A histidine sat on one strand of the target, a deacylase from Alphaproteobacteria, offering a ring that could both pack and form hydrogen bonds. Around it were polar loops, and neighbouring strands carried a broad patch of leucine, valine and proline. The binder was a helical minibinder of 66 residues.

Target sequence: MLKKFKLVLILLLIPHTLVMAKDNKSRLSLGGGIYNFMKHGSDGFNQSSTAYNVELFSGKKISNLVRPFVGFLGTDESAYYGYFGLSVDLYFFDCKCFVLTPSLAVGAYEDGDQIRMGNTIEFRSGGDFMYRFKNNVRVGVGVFHISNAGIGYRNPGSEQIIFKYQIPFR

Starting binder: MSFEEFLKEAEELIEDDNLAEALALVIEYQFDHDFFGHHHHHDGHDFEIMVKTFLLIIEIAEKQQQ

Predicted complex (target, then binder):
Amino acid sequence: MLKKFKLVLILLLIPHTLVMAKDNKSRLSLGGGIYNFMKHGSDGFNQSSTAYNVELFSGKKISNLVRPFVGFLGTDESAYYGYFGLSVDLYFFDCKCFVLTPSLAVGAYEDGDQIRMGNTIEFRSGGDFMYRFKNNVRVGVGVFHISNAGIGYRNPGSEQIIFKYQIPFR
Amino acid sequence: MSFEEFLKEAEELIEDDNLAEALALVIEYQFDHDFFGHHHHHDGHDFEIMVKTFLLIIEIAEKQQQ
Repeated sequence: MLKKFKLVLILLLIPHTLVMAKDNKSRLSLGGGIYNFMKHGSDGFNQSSTAYNVELFSGKKISNLVRPFVGFLGTDESAYYGYFGLSVDLYFFDCKCFVLTPSLAVGAYEDGDQIRMGNTIEFRSGGDFMYRFKNNVRVGVGVFHISNAGIGYRNPGSEQIIFKYQIPFR
Repeated sequence: MSFEEFLKEAEELIEDDNLAEALALVIEYQFDHDFFGHHHHHDGHDFEIMVKTFLLIIEIAEKQQQ
């Protein structure tokens, strides 16, 4: 039997809640959380660690829909990941106060003392679940997976959970 | 469900304008692949899954704008 994240399904099965909004401000995202929280790895580098995260989201959108962003993640065990990607904001409820932001990114990873990811180039998939205030400050959590898609000498995969505070500008 | 079955079902839901169900399916499939490993394949589909799930999300969002 597959184990499923039922909370995500409940939020998405409220059929009248998915709406669109105009949101053209850039955002600075500051975050902290846990890197490798699923403790992947089998060679003594399977520990999780505290992660620190900063991201910049463009105020401009491609085709009025896709928002580019750049980001950086560092850990207490000297793993580093610099990345850029594309995101999509999906707004919920009439207040447009809950935002799901799926994203896909690519970047350069340095293992440090963390899990050996098997390649410098790593792809990131996942998304943010955020509460959006009227002044466009957002607070919430992002959950992400990184993988080199098999192009390295190994591809264990690793997951992150990042609590985020986002401040609009320009 | 297989990746091919997933893609077919997701596209059918989008065509039928069942966008909330399509989004739920895409996110569920991605979570199963990314976090639980039950459908994690050593056959080289990892990149294809990441890209195609994101493209499906774009398609869902684009249709919602219409």

All structures and binding effects described here were computed, and would need confirmation by experiment. Each candidate was made from the current lead, the best design up to that point, and compared with it.

## Candidate 1: L23N/I57E

Against the starting design, L23N/I57E was predicted to bind far more weakly. The binder's Leu23 had rested on the target's Leu90 and Phe92, and its Ile57 on the target's Pro102. With both replaced, the binder could not be placed reliably. An amide and a carboxylate probably paid too much to leave water for this nonpolar surface, though their effects could not be separated. The starting design remained the lead.

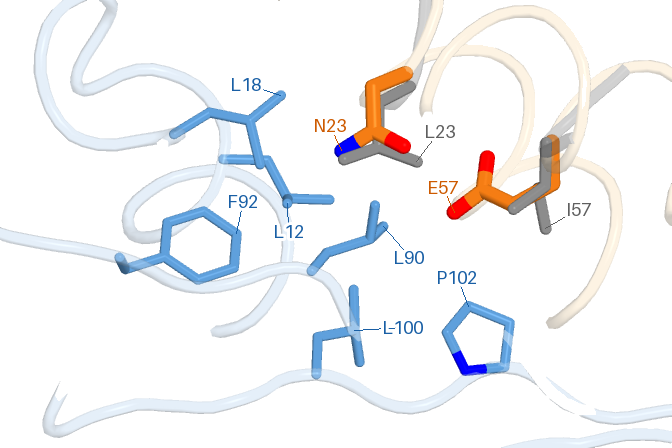
L23N/I57E laid onto the starting pose near the target's Leu90, Phe92 and Pro102, with old side chains gray, new ones orange and target residues blue. Here and below, any dashes link polar atoms that lie close in one sampled model; the discussion ignores those that don't recur across predictions.

## Candidate 2: A24F

Under A24F, the predicted affinity stayed about level. The binder's Ala24 had only grazed the target's Leu9 and Leu13, whereas phenylalanine packed against Ile10 and Ile14 of the target. Added hydrophobic contact thus brought no evident benefit here, and the replacement was not kept.

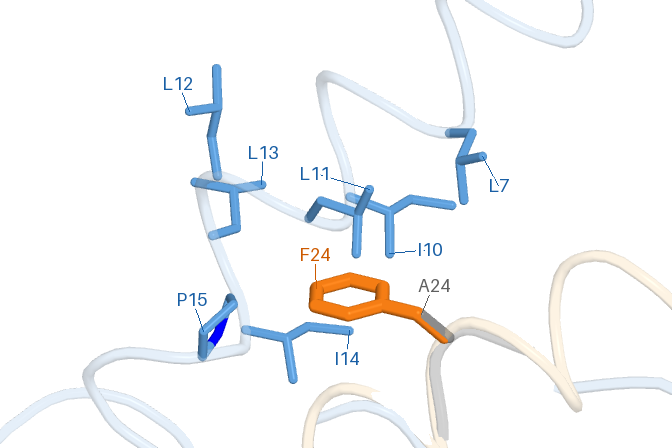
A24F beside the target's Ile10, Leu13 and Ile14.

## Candidate 3: I57S

Per the model, I57S probably boosted affinity for the target. Serine touched the target's Pro102 just as isoleucine had, but the whole binder shifted. Its Phe35 gained the target's His145 and lost Phe37, its Phe36 reached Met38, its Ala61 moved from Leu65 to Leu90, and its Phe54 left Val88. The smaller side chain may have allowed the helix to settle more comfortably against the strands. This candidate became the current lead.

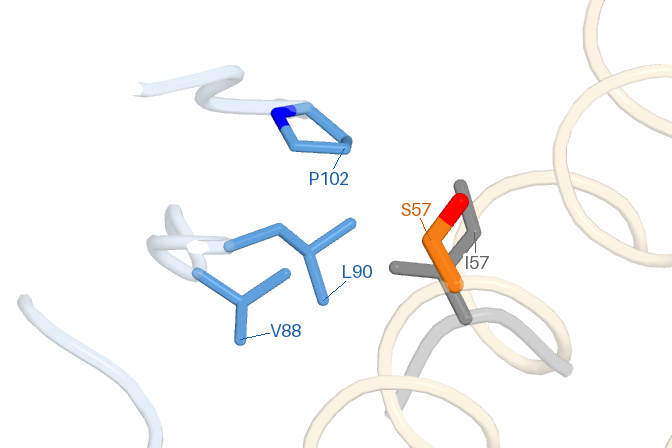
I57S with the target's Val88, Leu90 and Pro102.

## Candidate 4: F31Y/D46E

F31Y/D46E left the design a stronger binder in the prediction. Binder position 31 made no lasting contact with either ring. The binder's Asp46 had hardly reached the target's Ser147 and Asn155, but glutamate, one carbon longer, hydrogen-bonded to both and to His145. The binder's His38 also gained bonds to the target's His145 and the backbone of Asn155, while its Asp34 and Phe36 lost some packing. The extra reach was a plausible explanation, although neither replacement was tested alone. Both were carried forward.

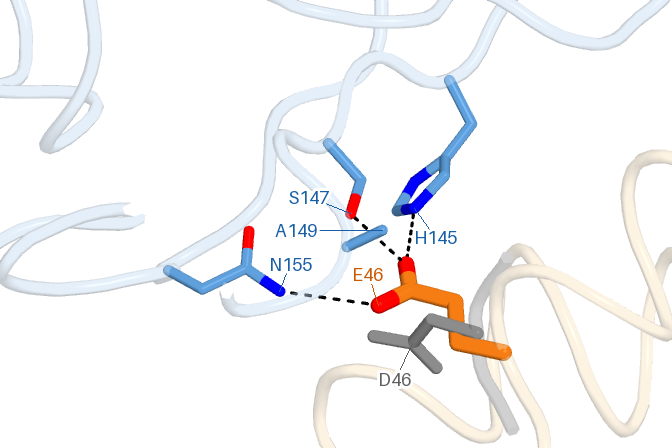
D46E with the target's His145, Ser147 and Asn155.

## Candidate 5: H38V/I60V

Compared with the current lead, H38V/I60V was computed to be weaker. The binder's His38 had packed on and hydrogen-bonded to the target's His145 and the loop from Asn155 to Gly157. Valine, short and without polar side-chain atoms, held none of this, and the neighbouring His39 lost the target's His40. At binder position 60, trimming isoleucine to valine loosened the contact with the target's Leu90. Either loss could have mattered, and the pair was dropped.

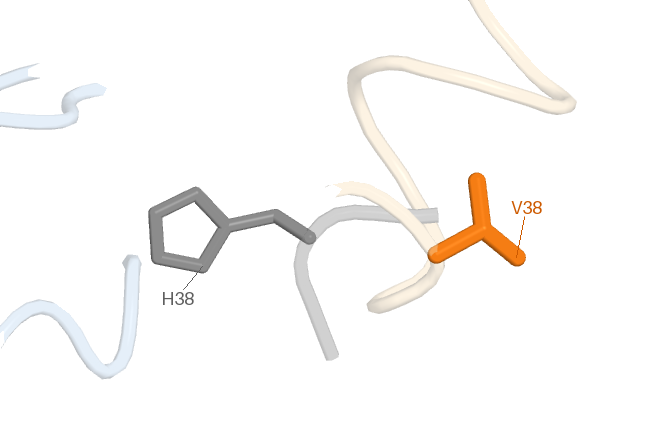
H38V, with no target residue near enough to be drawn.

## Candidate 6: H39Y/F54Y

Under H39Y/F54Y, the modelled affinity fell sharply. The binder's His39 had hydrogen-bonded to the target's His40, Glu159 and the backbone of Pro156; tyrosine kept no stable contact there. At binder position 54, the ring left the target's Leu86 and Ser87, met Ser125 and formed a bond to the backbone of Gly126. The pose shifted, and the binder's His38 lost its hold on the target's His145. One reading was that the new hydroxyl drew the ring from its seat, but the loss of His39 might have been as costly. The lead was unchanged.

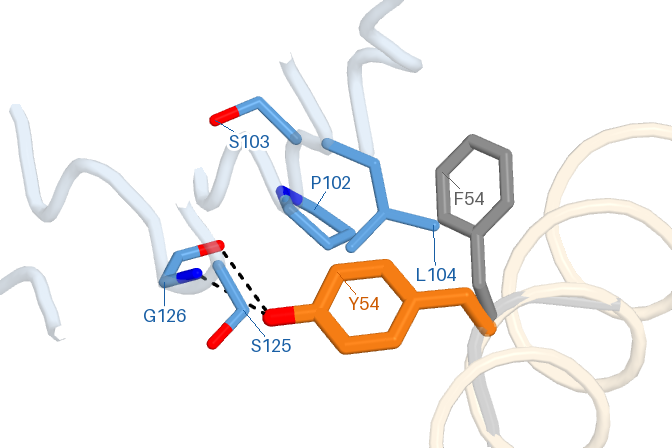
F54Y with the target's Pro102, Leu104, Ser125 and Gly126.

## Candidate 7: H38M/V51I

According to the model, H38M/V51I probably lowered affinity. In place of histidine's many interactions, the binder's Met38 merely brushed the target's Pro156, and its His39 lost the bond to Glu159. Binder position 51 stayed at the margin of the target's Leu104 with either side chain. Methionine had length but could not reproduce the ring's hydrogen bonding, which made position 38 the likelier cause. Neither replacement was retained.

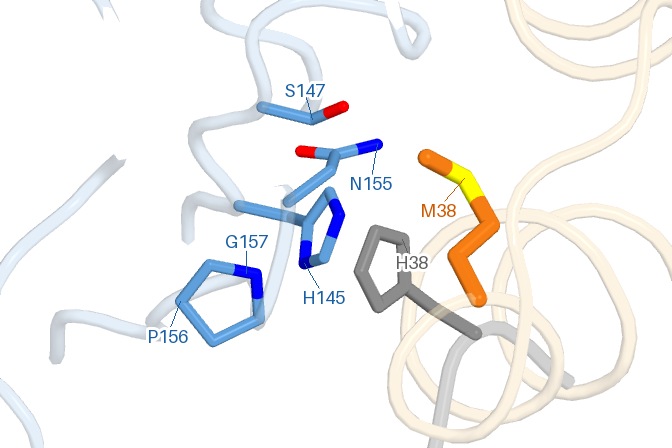
H38M near the target's His145, Asn155, Pro156 and Gly157.

## Candidate 8: S57R

S57R left the design a much weaker binder by prediction. The binder's Ser57 had fitted against the target's Pro102, and with arginine no dependable pose emerged. A long, charged side chain probably found neither room nor a partner among the nonpolar residues there. Serine stayed.

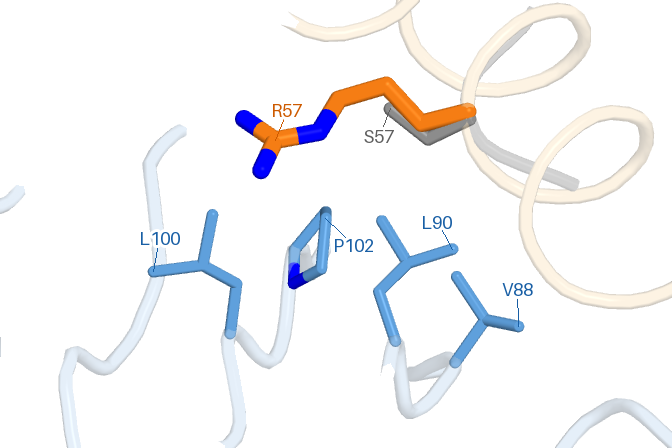
S57R laid onto the lead's pose near the target's Val88, Leu90, Leu100 and Pro102.

## Candidate 9: F54Q/Q64K

Set against the current lead, F54Q/Q64K was expected to be far weaker. The binder's Phe54 had spanned the target's Leu86, Ser87 and Pro102 to Leu104, while its Gln64 had bonded to the backbone of Tyr91. The candidate had no convincing placement on the target. Exchanging a broad nonpolar ring for an amide seemed the greater disruption, but lysine may have contributed. The pair was discarded.

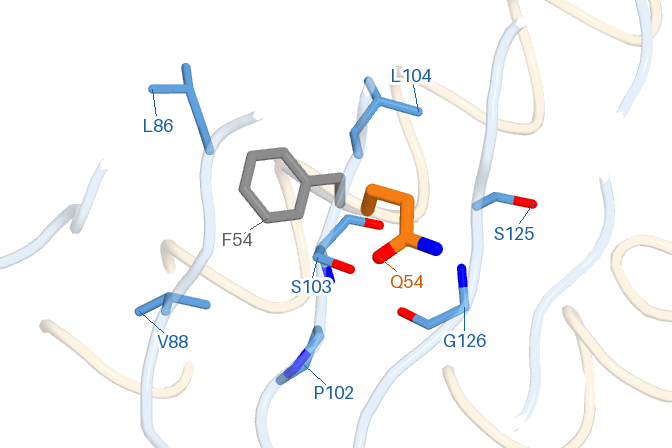
F54Q laid onto the lead's pose near the target's Leu86, Val88, Pro102 and Leu104.

## Candidate 10: D34V/I58V

Under D34V/I58V, the computed affinity moved upward. The binder's Asp34 had hydrogen-bonded to the target's Ser125; valine instead packed on His145, and the binder's Gln30 took over the bond to Ser125. At binder position 58, valine kept the target's Val66 and Val88 and added Leu65, while the binder's Val51 closed onto Leu104.

Hydrogen bonds were also lost, from the binder's His38, His39 and Glu46 to the target's His145, His40 and Asn155 respectively. Closer packing, or no longer burying a charge, may have outweighed them, but the credit could not be divided between the replacements. This candidate became the current lead.

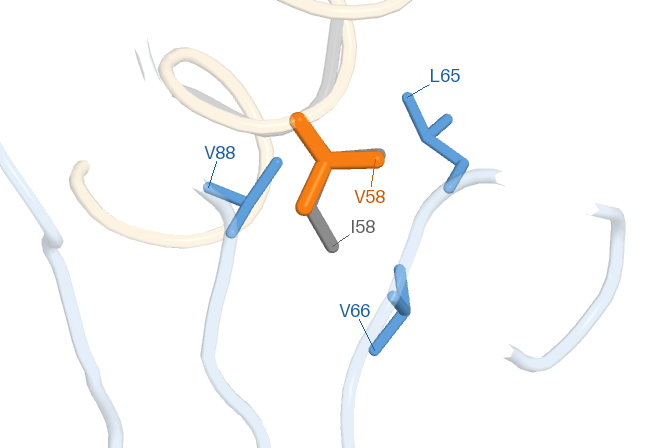
I58V with the target's Leu65, Val66 and Val88.

## Candidate 11: H39D

The model suggested that H39D lowered affinity. The binder's His39 had packed on the target's His40, Gly157 and Glu159, bonding to Glu159 and the backbone of Pro156. Aspartate only skimmed His40 and Pro156, and the binder's His38 lost part of its grip on the same target loop. A short acid was probably a poor match for a site that held an acid of its own. Histidine was kept.

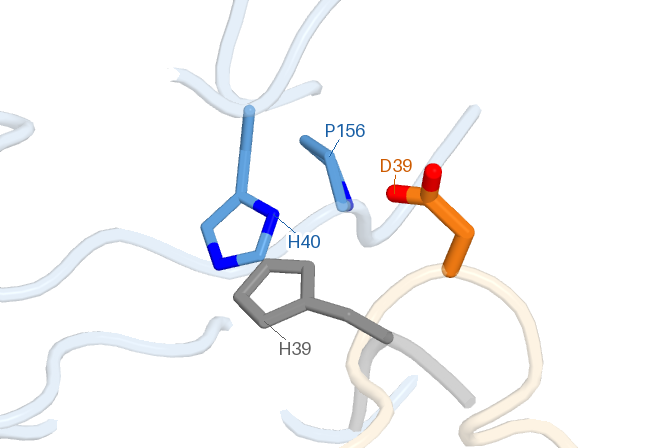
H39D beside the target's His40 and Pro156.

## Candidate 12: I27V/E28R

I27V/E28R left the design about an equally good binder in the model. The binder's Ile27 and Glu28 had touched the target's Phe5 and Leu2 respectively, and neither new residue held a contact. The binder's His39 regained its bond to the target's His40. Since even a charge reversal was tolerated, these contacts with the target's N-terminal helix appeared to contribute little. The lead stood.

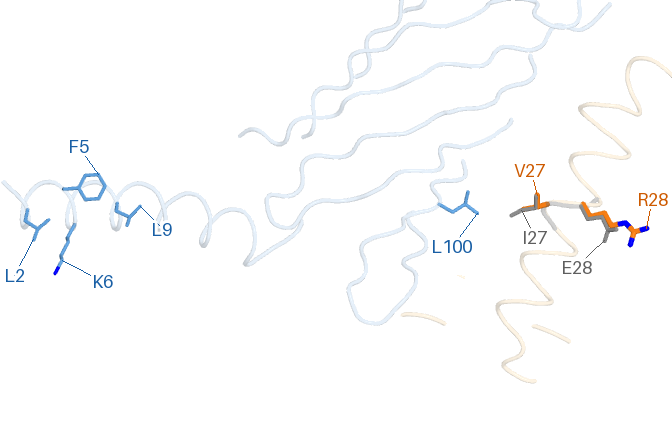
I27V/E28R facing the target's Leu2, Phe5, Lys6 and Leu9.

## Candidate 13: D32L

Relative to the current lead, D32L was predicted to be weaker. The binder's Asp32 had only just reached the target's Leu2, and leucine found no regular partner. Elsewhere, the binder's Gln30 lost its bond to the target's Ser125, while its His39 gained one to His40. These contacts did not clearly explain the decline, and aspartate was retained.

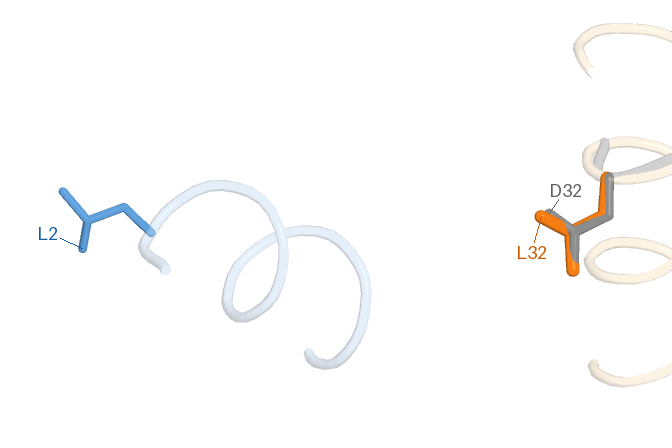
D32L near the target's Leu2.

## Candidate 14: I27V/F54R

Under I27V/F54R, the predicted affinity dropped steeply. The binder's Ile27 had lain on the target's Phe5, and its Phe54 across the strands bearing Leu86 and Pro102, but the candidate could not be positioned with confidence. Because I27V had been tolerated in candidate 12, suspicion fell on arginine, which would have brought a charge onto a largely nonpolar patch. The pair was not adopted.

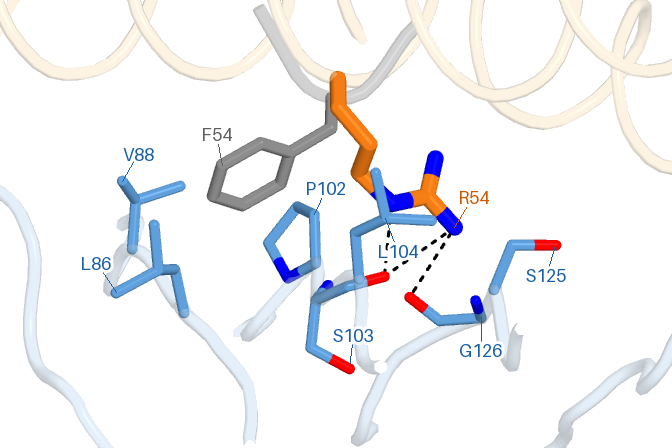
F54R with the target's Leu86, Val88, Pro102 and Leu104.

## Candidate 15: E28D

Per the model, E28D probably did not alter affinity. The binder's Glu28 had touched the target's Leu2, and the shorter aspartate no longer did so consistently. As in candidate 12, this contact seemed dispensable. The current lead kept its glutamate.

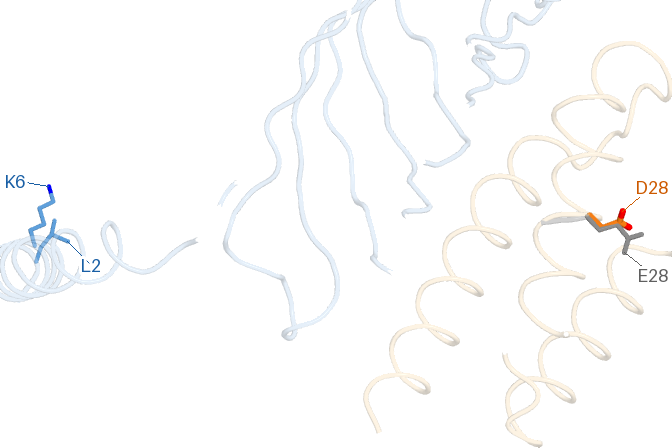
E28D near the target's Leu2 and Lys6.

## Candidate 16: F35E

F35E made the design a weaker binder in the calculation. The binder's Phe35 had covered the target's Val143, Phe144, His145 and Glu159. Glutamate kept only His145 of these and hydrogen-bonded to the target's Ser125 and the backbone of Gly126. The binder's Phe36 picked up some packing, but its Gln30 lost Ser125 and its His38 lost His145. The new bonds apparently could not repay the loss of the aromatic surface, and phenylalanine stayed.

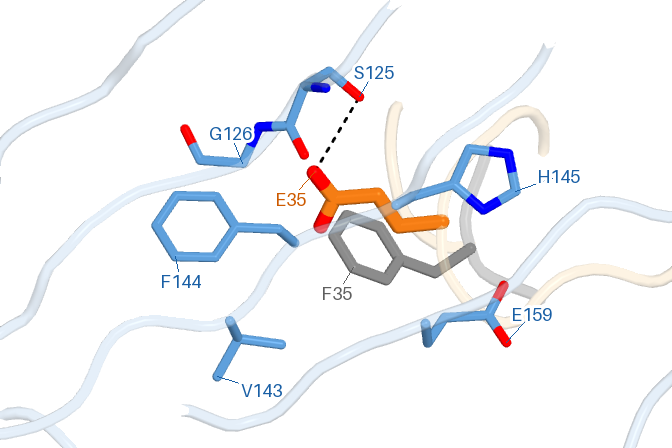
F35E with the target's Ser125, Gly126, Val143, His145 and Glu159.

## Candidate 17: S57I

Beside the current lead, S57I was modelled as weaker. Both side chains touched the target's Pro102, but isoleucine restored contacts seen at the start, the binder's Phe54 with the target's Val88 and its Ala61 with Leu65. Meanwhile the binder's Leu23, Val51 and Val58 lost the target's Leu100, Leu104 and Leu65 respectively. This reversal supported the inference from candidate 3 that a small residue let its neighbours fit better. Serine was kept.

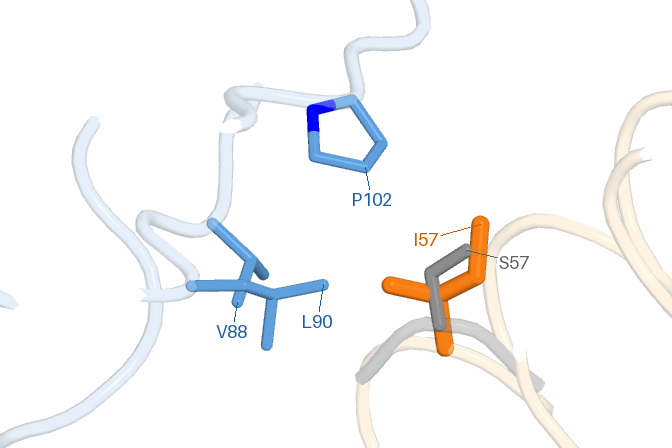
S57I with the target's Val88, Leu90 and Pro102.

## Candidate 18: E21I/M50W

Under E21I/M50W, the expected affinity moved downward. Binder position 21 gave up only a faint contact with the target's Lys6. The binder's Met50 had packed on the target's Phe123 and Ser125, whereas tryptophan lay on Leu104, Ser125 and Gly126 and bonded to the backbone of Ser103. The binder's Gln30 and Glu46 lost their bonds to the target's Ser125 and His145, and its Phe47 traded Ala149 for Leu104. The bulky ring may have unsettled its neighbours, though it was not tested alone. The pair was dropped.

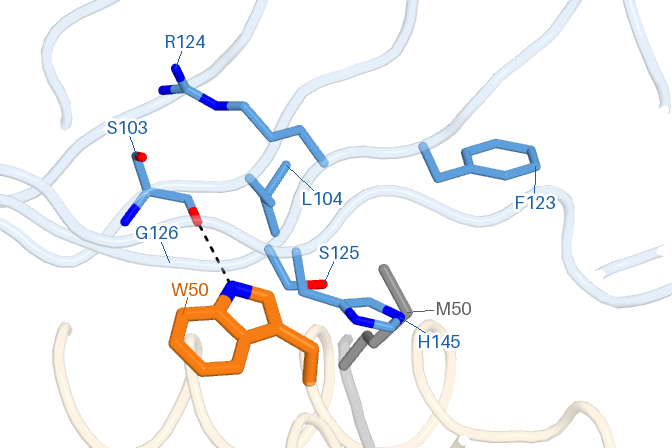
M50W with the target's Ser103, Leu104, Phe123, Ser125 and Gly126.

## What the target asked of a binder

The best design overall was candidate 10, which carried F31Y/D34V/D46E/I57S/I58V. It had a confidently modelled interface and was predicted to bind far better than the starting design.

Final binder: MSFEEFLKEAEELIEDDNLAEALALVIEYQYDHVFFGHHHHHDGHEFEIMVKTFLLSVEIAEKQQQ

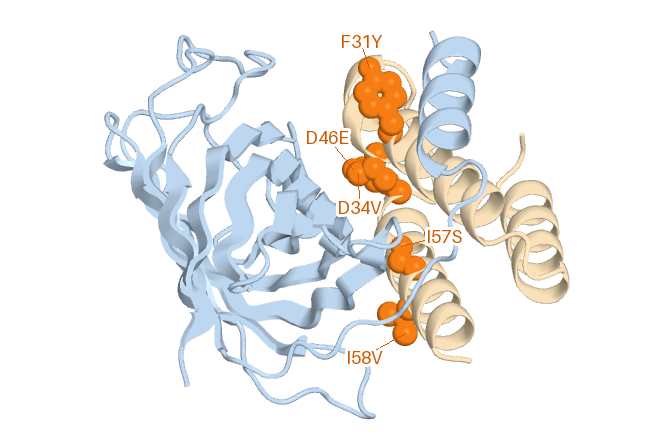
The final complex, with the target pale blue, the binder pale orange and the side chains that differ from the start as orange spheres.

On the target's hydrophobic strands, the predictions favored phenylalanine at binder position 54 and a small serine at 57, against the target's Pro102. The binder's Leu23, Met50 and Val58 surrounded them with nonpolar packing, although these were only ever changed in pairs with other replacements.

Around the target's His145 and the loop from Asn155 to Gly157, the predictions favored a mixture of packing and hydrogen bonding. Binder position 35 suited an aromatic ring, and 38 and 39 suited histidine. Valine at 34 and the longer acid at 46 each belonged to a pair that improved the computed binding.

The predictions weighed against bulk or charge at binder position 57, acids at 35 and 39, and leucine at 32, and every candidate that gave up Phe54 fared much worse. Adding or removing contacts with the target's N-terminal helix at binder positions 24, 27 and 28 made little computed difference.